A nanobody against an HPr domain-containing protein

A tryptophan at the end of a short, largely hydrophobic helix is the most distinctive residue of this site, which also takes in nearby strands and loops. The target is an HPr domain-containing protein from Bacillota, possibly a single domain of it. All structures and outcomes here are computed predictions, untested by experiment.

Target sequence: MSEEKALVTIRNDVIHFRPIARLKDLGRKLDVDIYLSYQGETFSISSIIAITAWELQRGCQIEVLVRGTGDVSSELRTIVAFVEGGWGE

Starting nanobody: EVQLLESGGGEVQPGGSLRLSCAASGFTFSSYAMSWYRQAPGKQREWVSVITSDGGTDYAESVKGRFTISRDNAKNTLYLQMSSLRAEDTAVYYCAKRNRGDSPGLAYWGQGTLVTVKP

Predicted starting complex, target first:
């Protein structure tokens, strides 16, 4: 298994349930596992309620970790672009 | 001033059960997500469970199926029902009100209540 990670800064006013669900769907389409870390806590993207409870807002910094069976660098770049681009909002 | 007072901890045998309570005051309890955390000796504090204001729940993988978080908004009280307890569940358990993402620190914390599962 390979993993890659990046720090990203939230640009949205607040991250609700639907943006998180969209990121979970993107991970499924890319066939990778996604984990998010914030202030020392890490959740799988499948833990949508736990991530929603972070109430992430503009300026929050999170770490995105991507795991897969091969080189996941392009998948990480796609996921980072999605997050930095506003989570489809 | 936010106050969170945990209770219900104690010693228990493996396979046993305990119910933790957290009395909350100083904020509109029903409007906030609430969490349980725990800290075992020599380890970092770890998240256990969360319940949102509308009743959504989530759990750490290590406790899924064994622990149940609940809240009683009329009593401003958060609960954690623990069953099938194991030695690795030994920790100080903390009730937490989550801060907003733009605030310093993760949460307001209670003083903790010790749960000891005998070997």
């Amino acid at each position: 298994m390979s993993e890659e990670k990046a720090l990203v800064t939230i640009r949205n006013d607040v991250i609700h349930f639907r943006p998180i669900a969209r990121l979970k769907d993107l991970g499924r389409k890319l066939d990778v596992d996604i984990y998010l870390s914030y202030q020392g806590e890490t959740f799988s993207i499948s833990s949508i309620i736990a991530i929603t409870a972070w109430e992430l807002q503009r300026g929050c910094q999170i770490e995105v970790l991507v795991r897969g069976t091969g080189d996941v660098s392009s998948e990480l770049r796609t996921i980072v672009a999605f997050v930095e681009g506003g989570w489809g909002e | 001033e936010v106050q969170l007072l945990e209770s219900g901890g104690g010693e228990v045998q493996p396979g046993g059960s305990l119910r933790l309570s957290c009395a909350a005051s100083g904020f509109t309890f029903s409007s906030y997500a609430m969490s349980w955390y725990r800290q075992a000796p020599g380890k970092q504090r770890e998240w256990v469970s969360v319940i949102t204001s509308d009743g959504g729940t989530d759990y750490a993988e290590s406790v899924k199926g064994r622990f149940t978080i609940s809240r009683d908004n009329a009593k401003n009280t958060l609960y954690l029902q623990m069953s099938s307890l194991r030695a690795e569940d030994t920790a100080v358990y903390y009730c937490a009100k989550r801060n907003r993402g733009d605030s310093p620190g993760l949460a307001y914390w209670g003083q903790g209540t010790l749960v000891t599962v005998k070997p």

In the starting complex, the binder's A33 in CDR1 rests on target A53, framework W47 on F43 and A50, and V50 in CDR2 on I49 and A50. Binder D58 sits where the target helix begins. On the neighbouring strands, target E41 meets binder Y37, R98 and L106, while target Y38 makes a backbone hydrogen bond with binder G101. Each mutant carries one substitution in the binder and is compared with the baseline, the best design up to that point.

Mutant 1. R100S replaces a CDR3 arginine that only grazes target E55 and Q57. Predicted binding is far weaker, and the arginine stays. The mutant cannot be placed on the target with confidence. Such light contacts hardly explain the loss, though attraction between the arginine and E55 may matter more than they suggest.

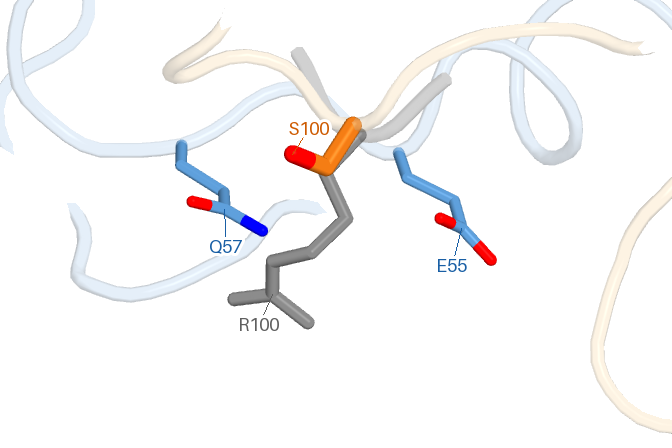
R100S beside target E55 and Q57, with the old side chain in gray, the new one in orange and target residues in blue. Each close-up shows one of several predicted models, with close polar atoms joined by dashes; the text follows the consensus of the predictions, so the two can differ.

Mutant 2. T52I changes a CDR2 threonine that just reaches target I49. The mutant is predicted to bind more tightly and becomes the baseline. The isoleucine lies against target I49 and A53, and binder D58 gains a hydrogen bond to the backbone of I49. Isoleucine keeps threonine's β-branched shape while trading the hydroxyl for more hydrocarbon, which probably suits this nonpolar face of the helix.

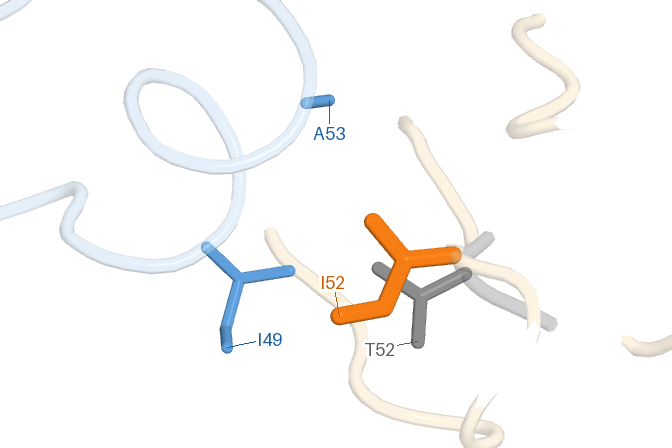
T52I with target I49 and A53.

Mutant 3. D58H alters the CDR2 aspartate that sits against target S47, I49 and A50 and hydrogen-bonds to the backbone of I48, I49 and A50. It is predicted to bind far worse and is set aside. No reliable complex emerges. The first turn of a helix exposes backbone NH groups, and histidine is presumably a poor stand-in for a carboxylate that caps them.

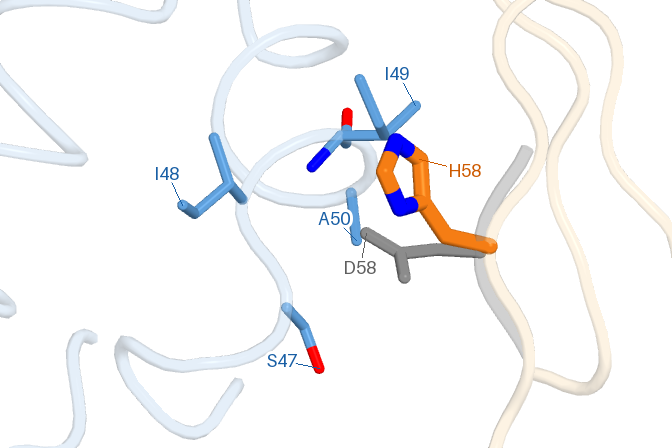
D58H laid onto the baseline's pose, with target S47, I48, I49 and A50.

Mutant 4. G101M adds a side chain to a CDR3 glycine whose backbone hydrogen-bonds with that of target W54. Predicted binding is weaker, so glycine is kept. The methionine makes only glancing contact with target Q57. A side chain here may hinder the close approach of the two backbones while offering little in return.

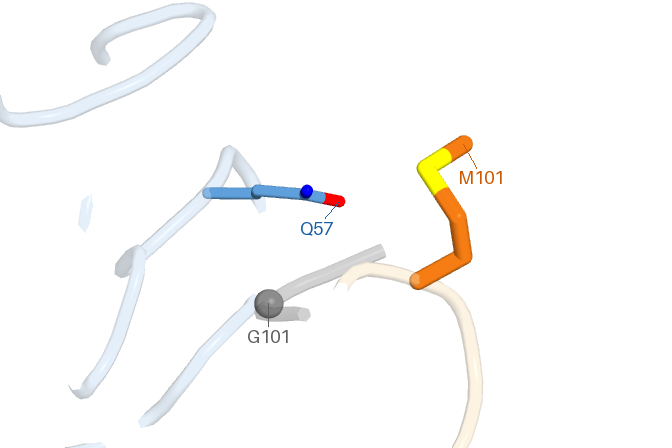
G101M near target Q57, with the old binder laid onto the new pose.

Mutant 5. D58K reverses the charge of the aspartate that bonds to the target backbone from I48 to A50. This mutant is predicted to bind much more weakly, and the baseline stands. Its position on the target is uncertain. Lysine cannot accept those hydrogen bonds, and its charge is likely unwelcome at the partly positive amino end of a helix.

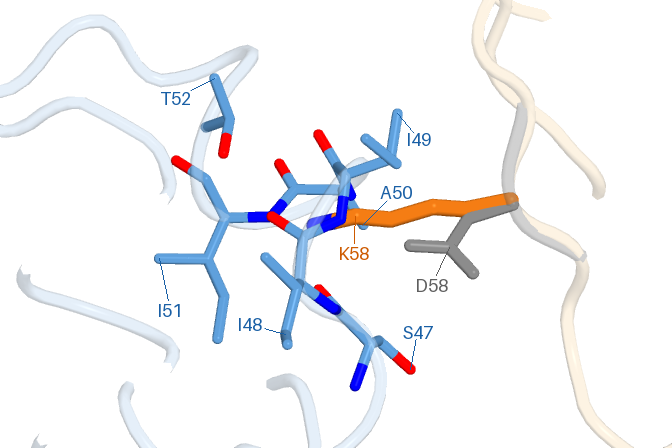
D58K superimposed on the baseline's pose, with target residues S47 through T52.

Mutant 6. P104R replaces a CDR3 proline that brushes target Q39. Predicted binding is about the same, and the substitution is not carried forward. The arginine finds no lasting partner, although binder A33 regains the contact with target A53 seen at the start. The side chain at 104 seems to contribute little to the interface.

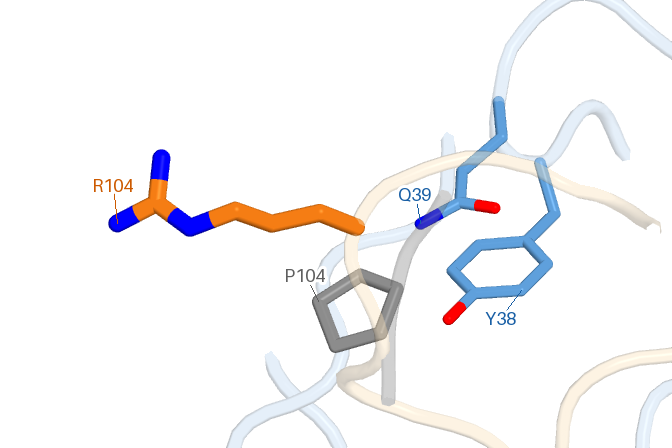
P104R with target Y38 and Q39.

Mutant 7. I52A trims the CDR2 isoleucine that covers target I49 and A53 to a methyl group. Predicted binding becomes far weaker, and isoleucine remains. There is no dependable structure to inspect, but alanine is probably too short to bridge these two residues, which lie about a helical turn apart.

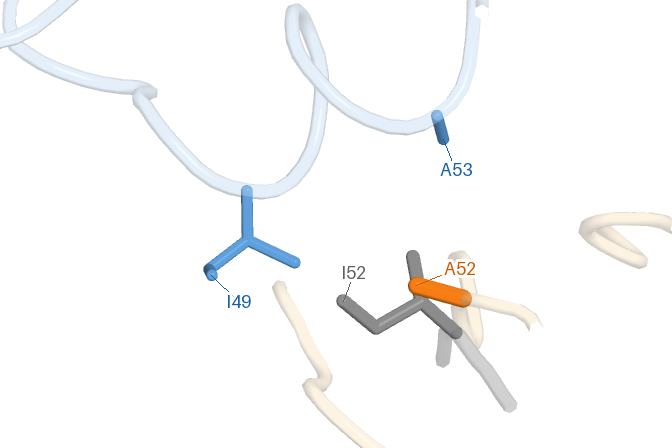
I52A beside target I49 and A53.

Mutant 8. R100E puts an acid in place of the CDR3 arginine, which in the current baseline lies against target E55 and forms a salt bridge with it. The mutant is predicted to bind far worse and is dropped. It has no well-defined placement. The simplest reading is that an attractive pair of charges has become a repulsive one.

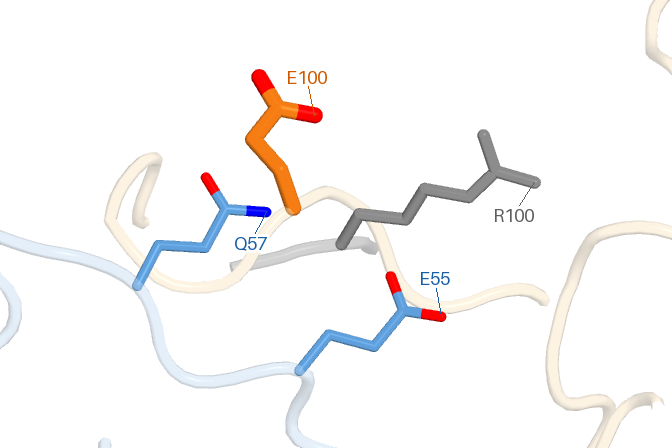
R100E with target E55 and Q57.

Mutant 9. D58L exchanges the aspartate at the start of the target helix, beside S47, I49 and A50, for a nonpolar residue of similar shape. Much weaker binding is predicted, so aspartate stays. The complex is not modelled with confidence. Despite the hydrophobic neighbours, what this position appears to need is a partner for the target's backbone NH groups, which leucine's side chain cannot be.

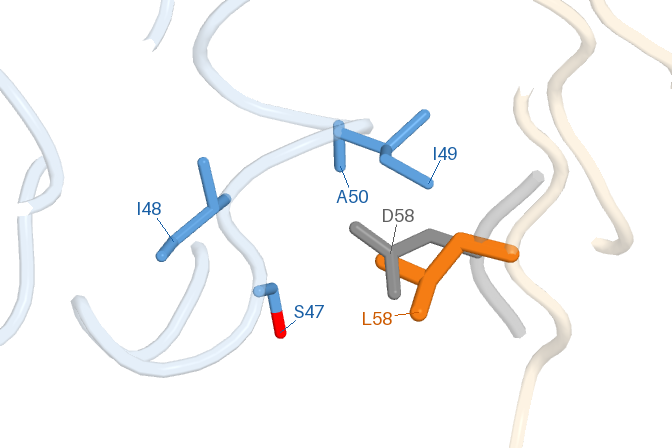
D58L with target S47, I48, I49 and A50.

Mutant 10. I52Y brings an aromatic ring to the position where isoleucine rests on target I49 and A53. The mutant is predicted to bind far more weakly and is not kept. No trustworthy arrangement is found. Tyrosine may simply be too large for the space between CDR2 and the helix.

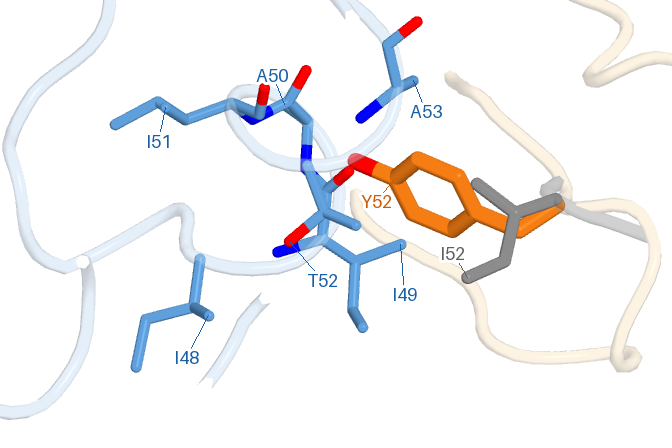
I52Y laid onto the baseline's pose, with target residues I48 through A53.

Mutant 11. R100N swaps the arginine paired with target E55 for a short, neutral amide. Predicted binding is far weaker, leaving the baseline unchanged. The binding geometry is unresolved. As with serine, polarity alone apparently cannot replace the reach and positive charge of arginine.

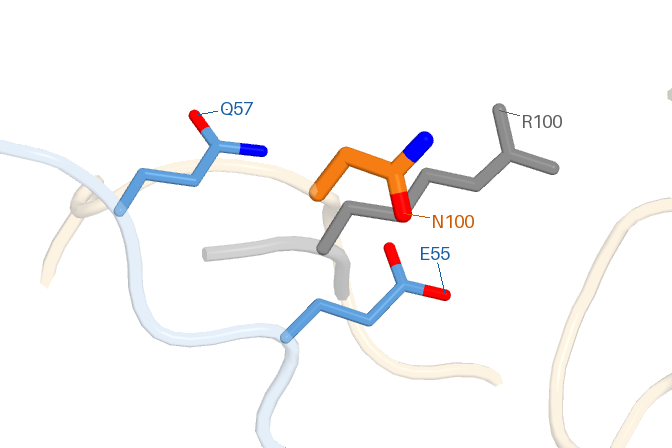
R100N near target E55 and Q57.

Mutant 12. I52L replaces the isoleucine on target I49 and A53 with its isomer. It is predicted to bind far worse, and isoleucine is retained. Leucine still contacts both residues and reaches target T52 as well, but binder D58 loses its hydrogen bond to the I49 backbone. Moving the branch one carbon outward may shift CDR2 enough to disturb the helix cap. Touching more of the target need not mean fitting it better.

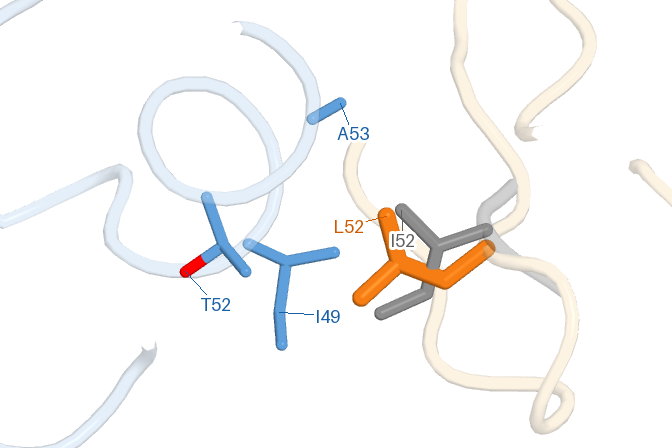
I52L with target I49, T52 and A53.

Mutant 13. D58Y sets a tyrosine where aspartate bonds to the backbone of target I48, I49 and A50. The prediction is for much weaker binding, and the mutant is discarded. It adopts no convincing pose. A neutral hydroxyl on a bulky ring seems no better at mimicking the compact carboxylate than histidine, lysine or leucine.

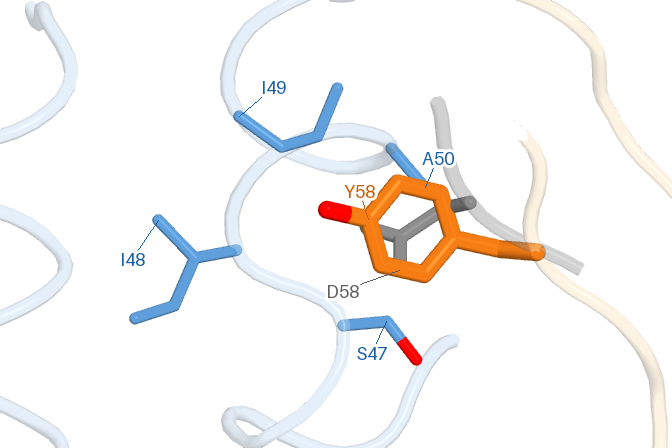
D58Y beside target S47, I48, I49 and A50.

Mutant 14. R100Y trades the arginine that forms the salt bridge to target E55 for a large aromatic residue. This mutant is predicted to bind far more weakly, so arginine stays, and no new contacts can be assigned with confidence. Taken with serine, glutamate and asparagine, the result suggests that neither bulk nor hydrogen bonding makes up for a long, positively charged side chain.

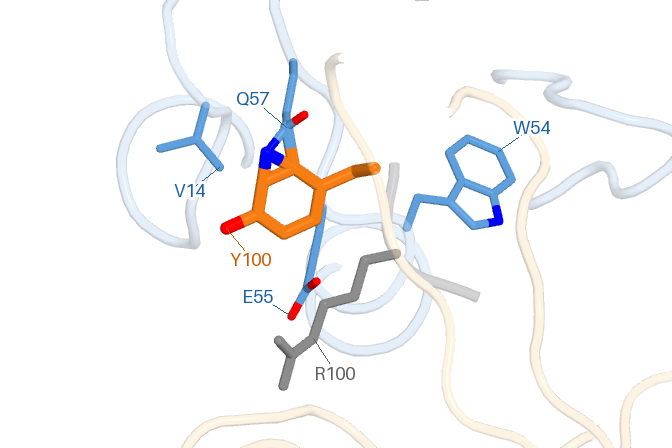
R100Y with target V14, W54, E55 and Q57.

Mutant 15. R98K changes the CDR3 arginine that forms a salt bridge with target E41. Predicted binding is stronger, and this becomes the baseline, now carrying T52I and R98K. Lysine keeps the salt bridge, and binder A33 again settles on target A53. The slimmer side chain may let the surfaces fit more closely, but the A33 contact also appears with P104R to no benefit, so the contacts do not fully explain the gain.

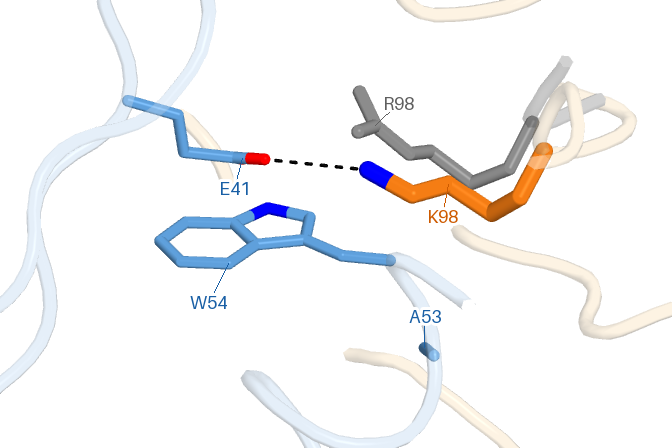
R98K with target E41, A53 and W54.

Mutant 16. T57Q lengthens a CDR2 residue in marginal contact with target I49. Predicted binding is essentially unchanged, and the baseline keeps threonine. Glutamine touches I49 just as lightly, which suggests that this position lies at the rim of the interface.

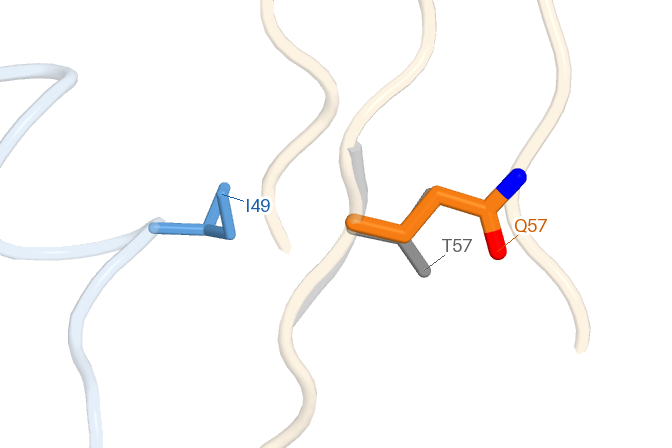
T57Q beside target I49.

Mutant 17. D102G removes the side chain of a CDR3 aspartate that leans on target Q57. The mutant is predicted to bind better, and D102G joins the baseline. The backbone hydrogen bond to target Y38 passes from binder G101 to G102, and binder S103 gains one to target Q39. Glycine's flexibility probably lets the loop settle along these residues; removing a negative charge near an acidic surface may also help.

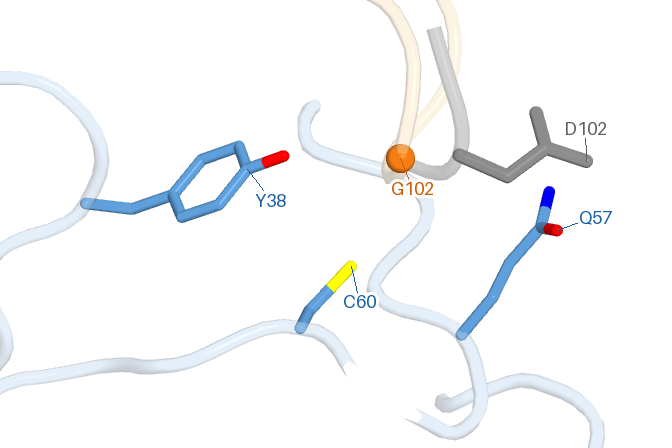
D102G with target Y38, Q57 and C60.

Mutant 18. G101D places an aspartate at the CDR3 glycine whose backbone now pairs with that of target W54 and E55. Predicted binding is far weaker, and glycine is retained. The aspartate has no persistent contact with the target. Binder G102 also loses its bond to target Y38, and binder L106 loses both its backbone bond to Q39 and its packing on E41. As with methionine, a side chain here seems to upset the fit of the loop, and repulsion from target E55 could account for the heavier penalty.

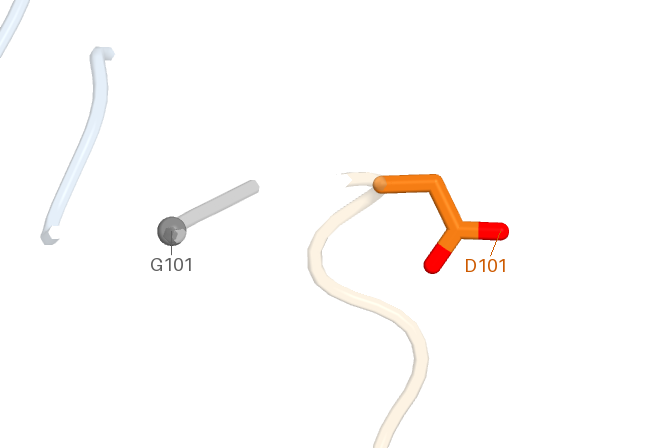
G101D with the old binder laid onto the new pose and no target residue close enough to be drawn.

The best design overall is mutant 17, which combines T52I, R98K and D102G. It is predicted to bind far more tightly than the starting nanobody, and its interface is modelled with confidence.

Final nanobody: EVQLLESGGGEVQPGGSLRLSCAASGFTFSSYAMSWYRQAPGKQREWVSVIISDGGTDYAESVKGRFTISRDNAKNTLYLQMSSLRAEDTAVYYCAKKNRGGSPGLAYWGQGTLVTVKP

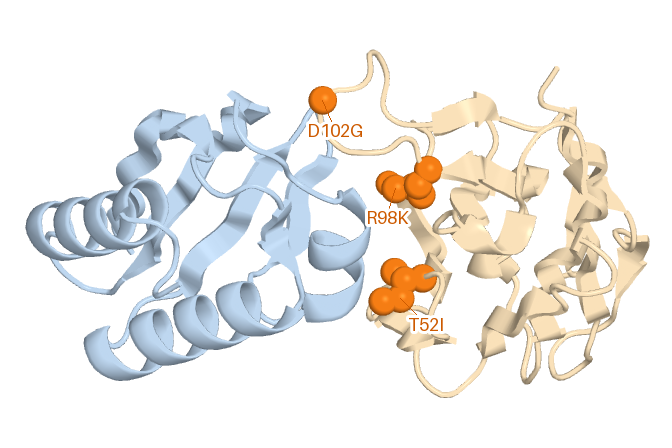
The whole final complex, with the target in pale blue, the binder in pale orange and the side chains that differ from the start as orange spheres.

Along the target helix, the predictions favor a closely fitted nonpolar surface next to a polar anchor. Binder A33, W47, V50 and I52 cover target F43, I49, A50 and A53. Of those binder positions only 52 is varied, and it prefers isoleucine: threonine is predicted to bind worse, and alanine, leucine and tyrosine far worse. The anchor is an aspartate at binder position 58, accepting hydrogen bonds from the first turn of the helix. Histidine, lysine, leucine and tyrosine are all strongly disfavored there.

In CDR3, the predictions favor positive charges opposite the target's glutamates: lysine over arginine at 98 for E41, which binder Y37 and L106 also contact, and arginine at 100 for E55. They also favor glycines at 101 and 102, in a loop that makes backbone hydrogen bonds with target W54, E55 and Y38 and, through S103, G105 and L106, with Q39. Binder positions 57 and 104 each tolerate the one alternative tried. The changes to avoid, on these predictions, are reshaping the isoleucine at 52, removing the carboxylate at 58, losing the positive charge at 100 and adding a side chain at 101.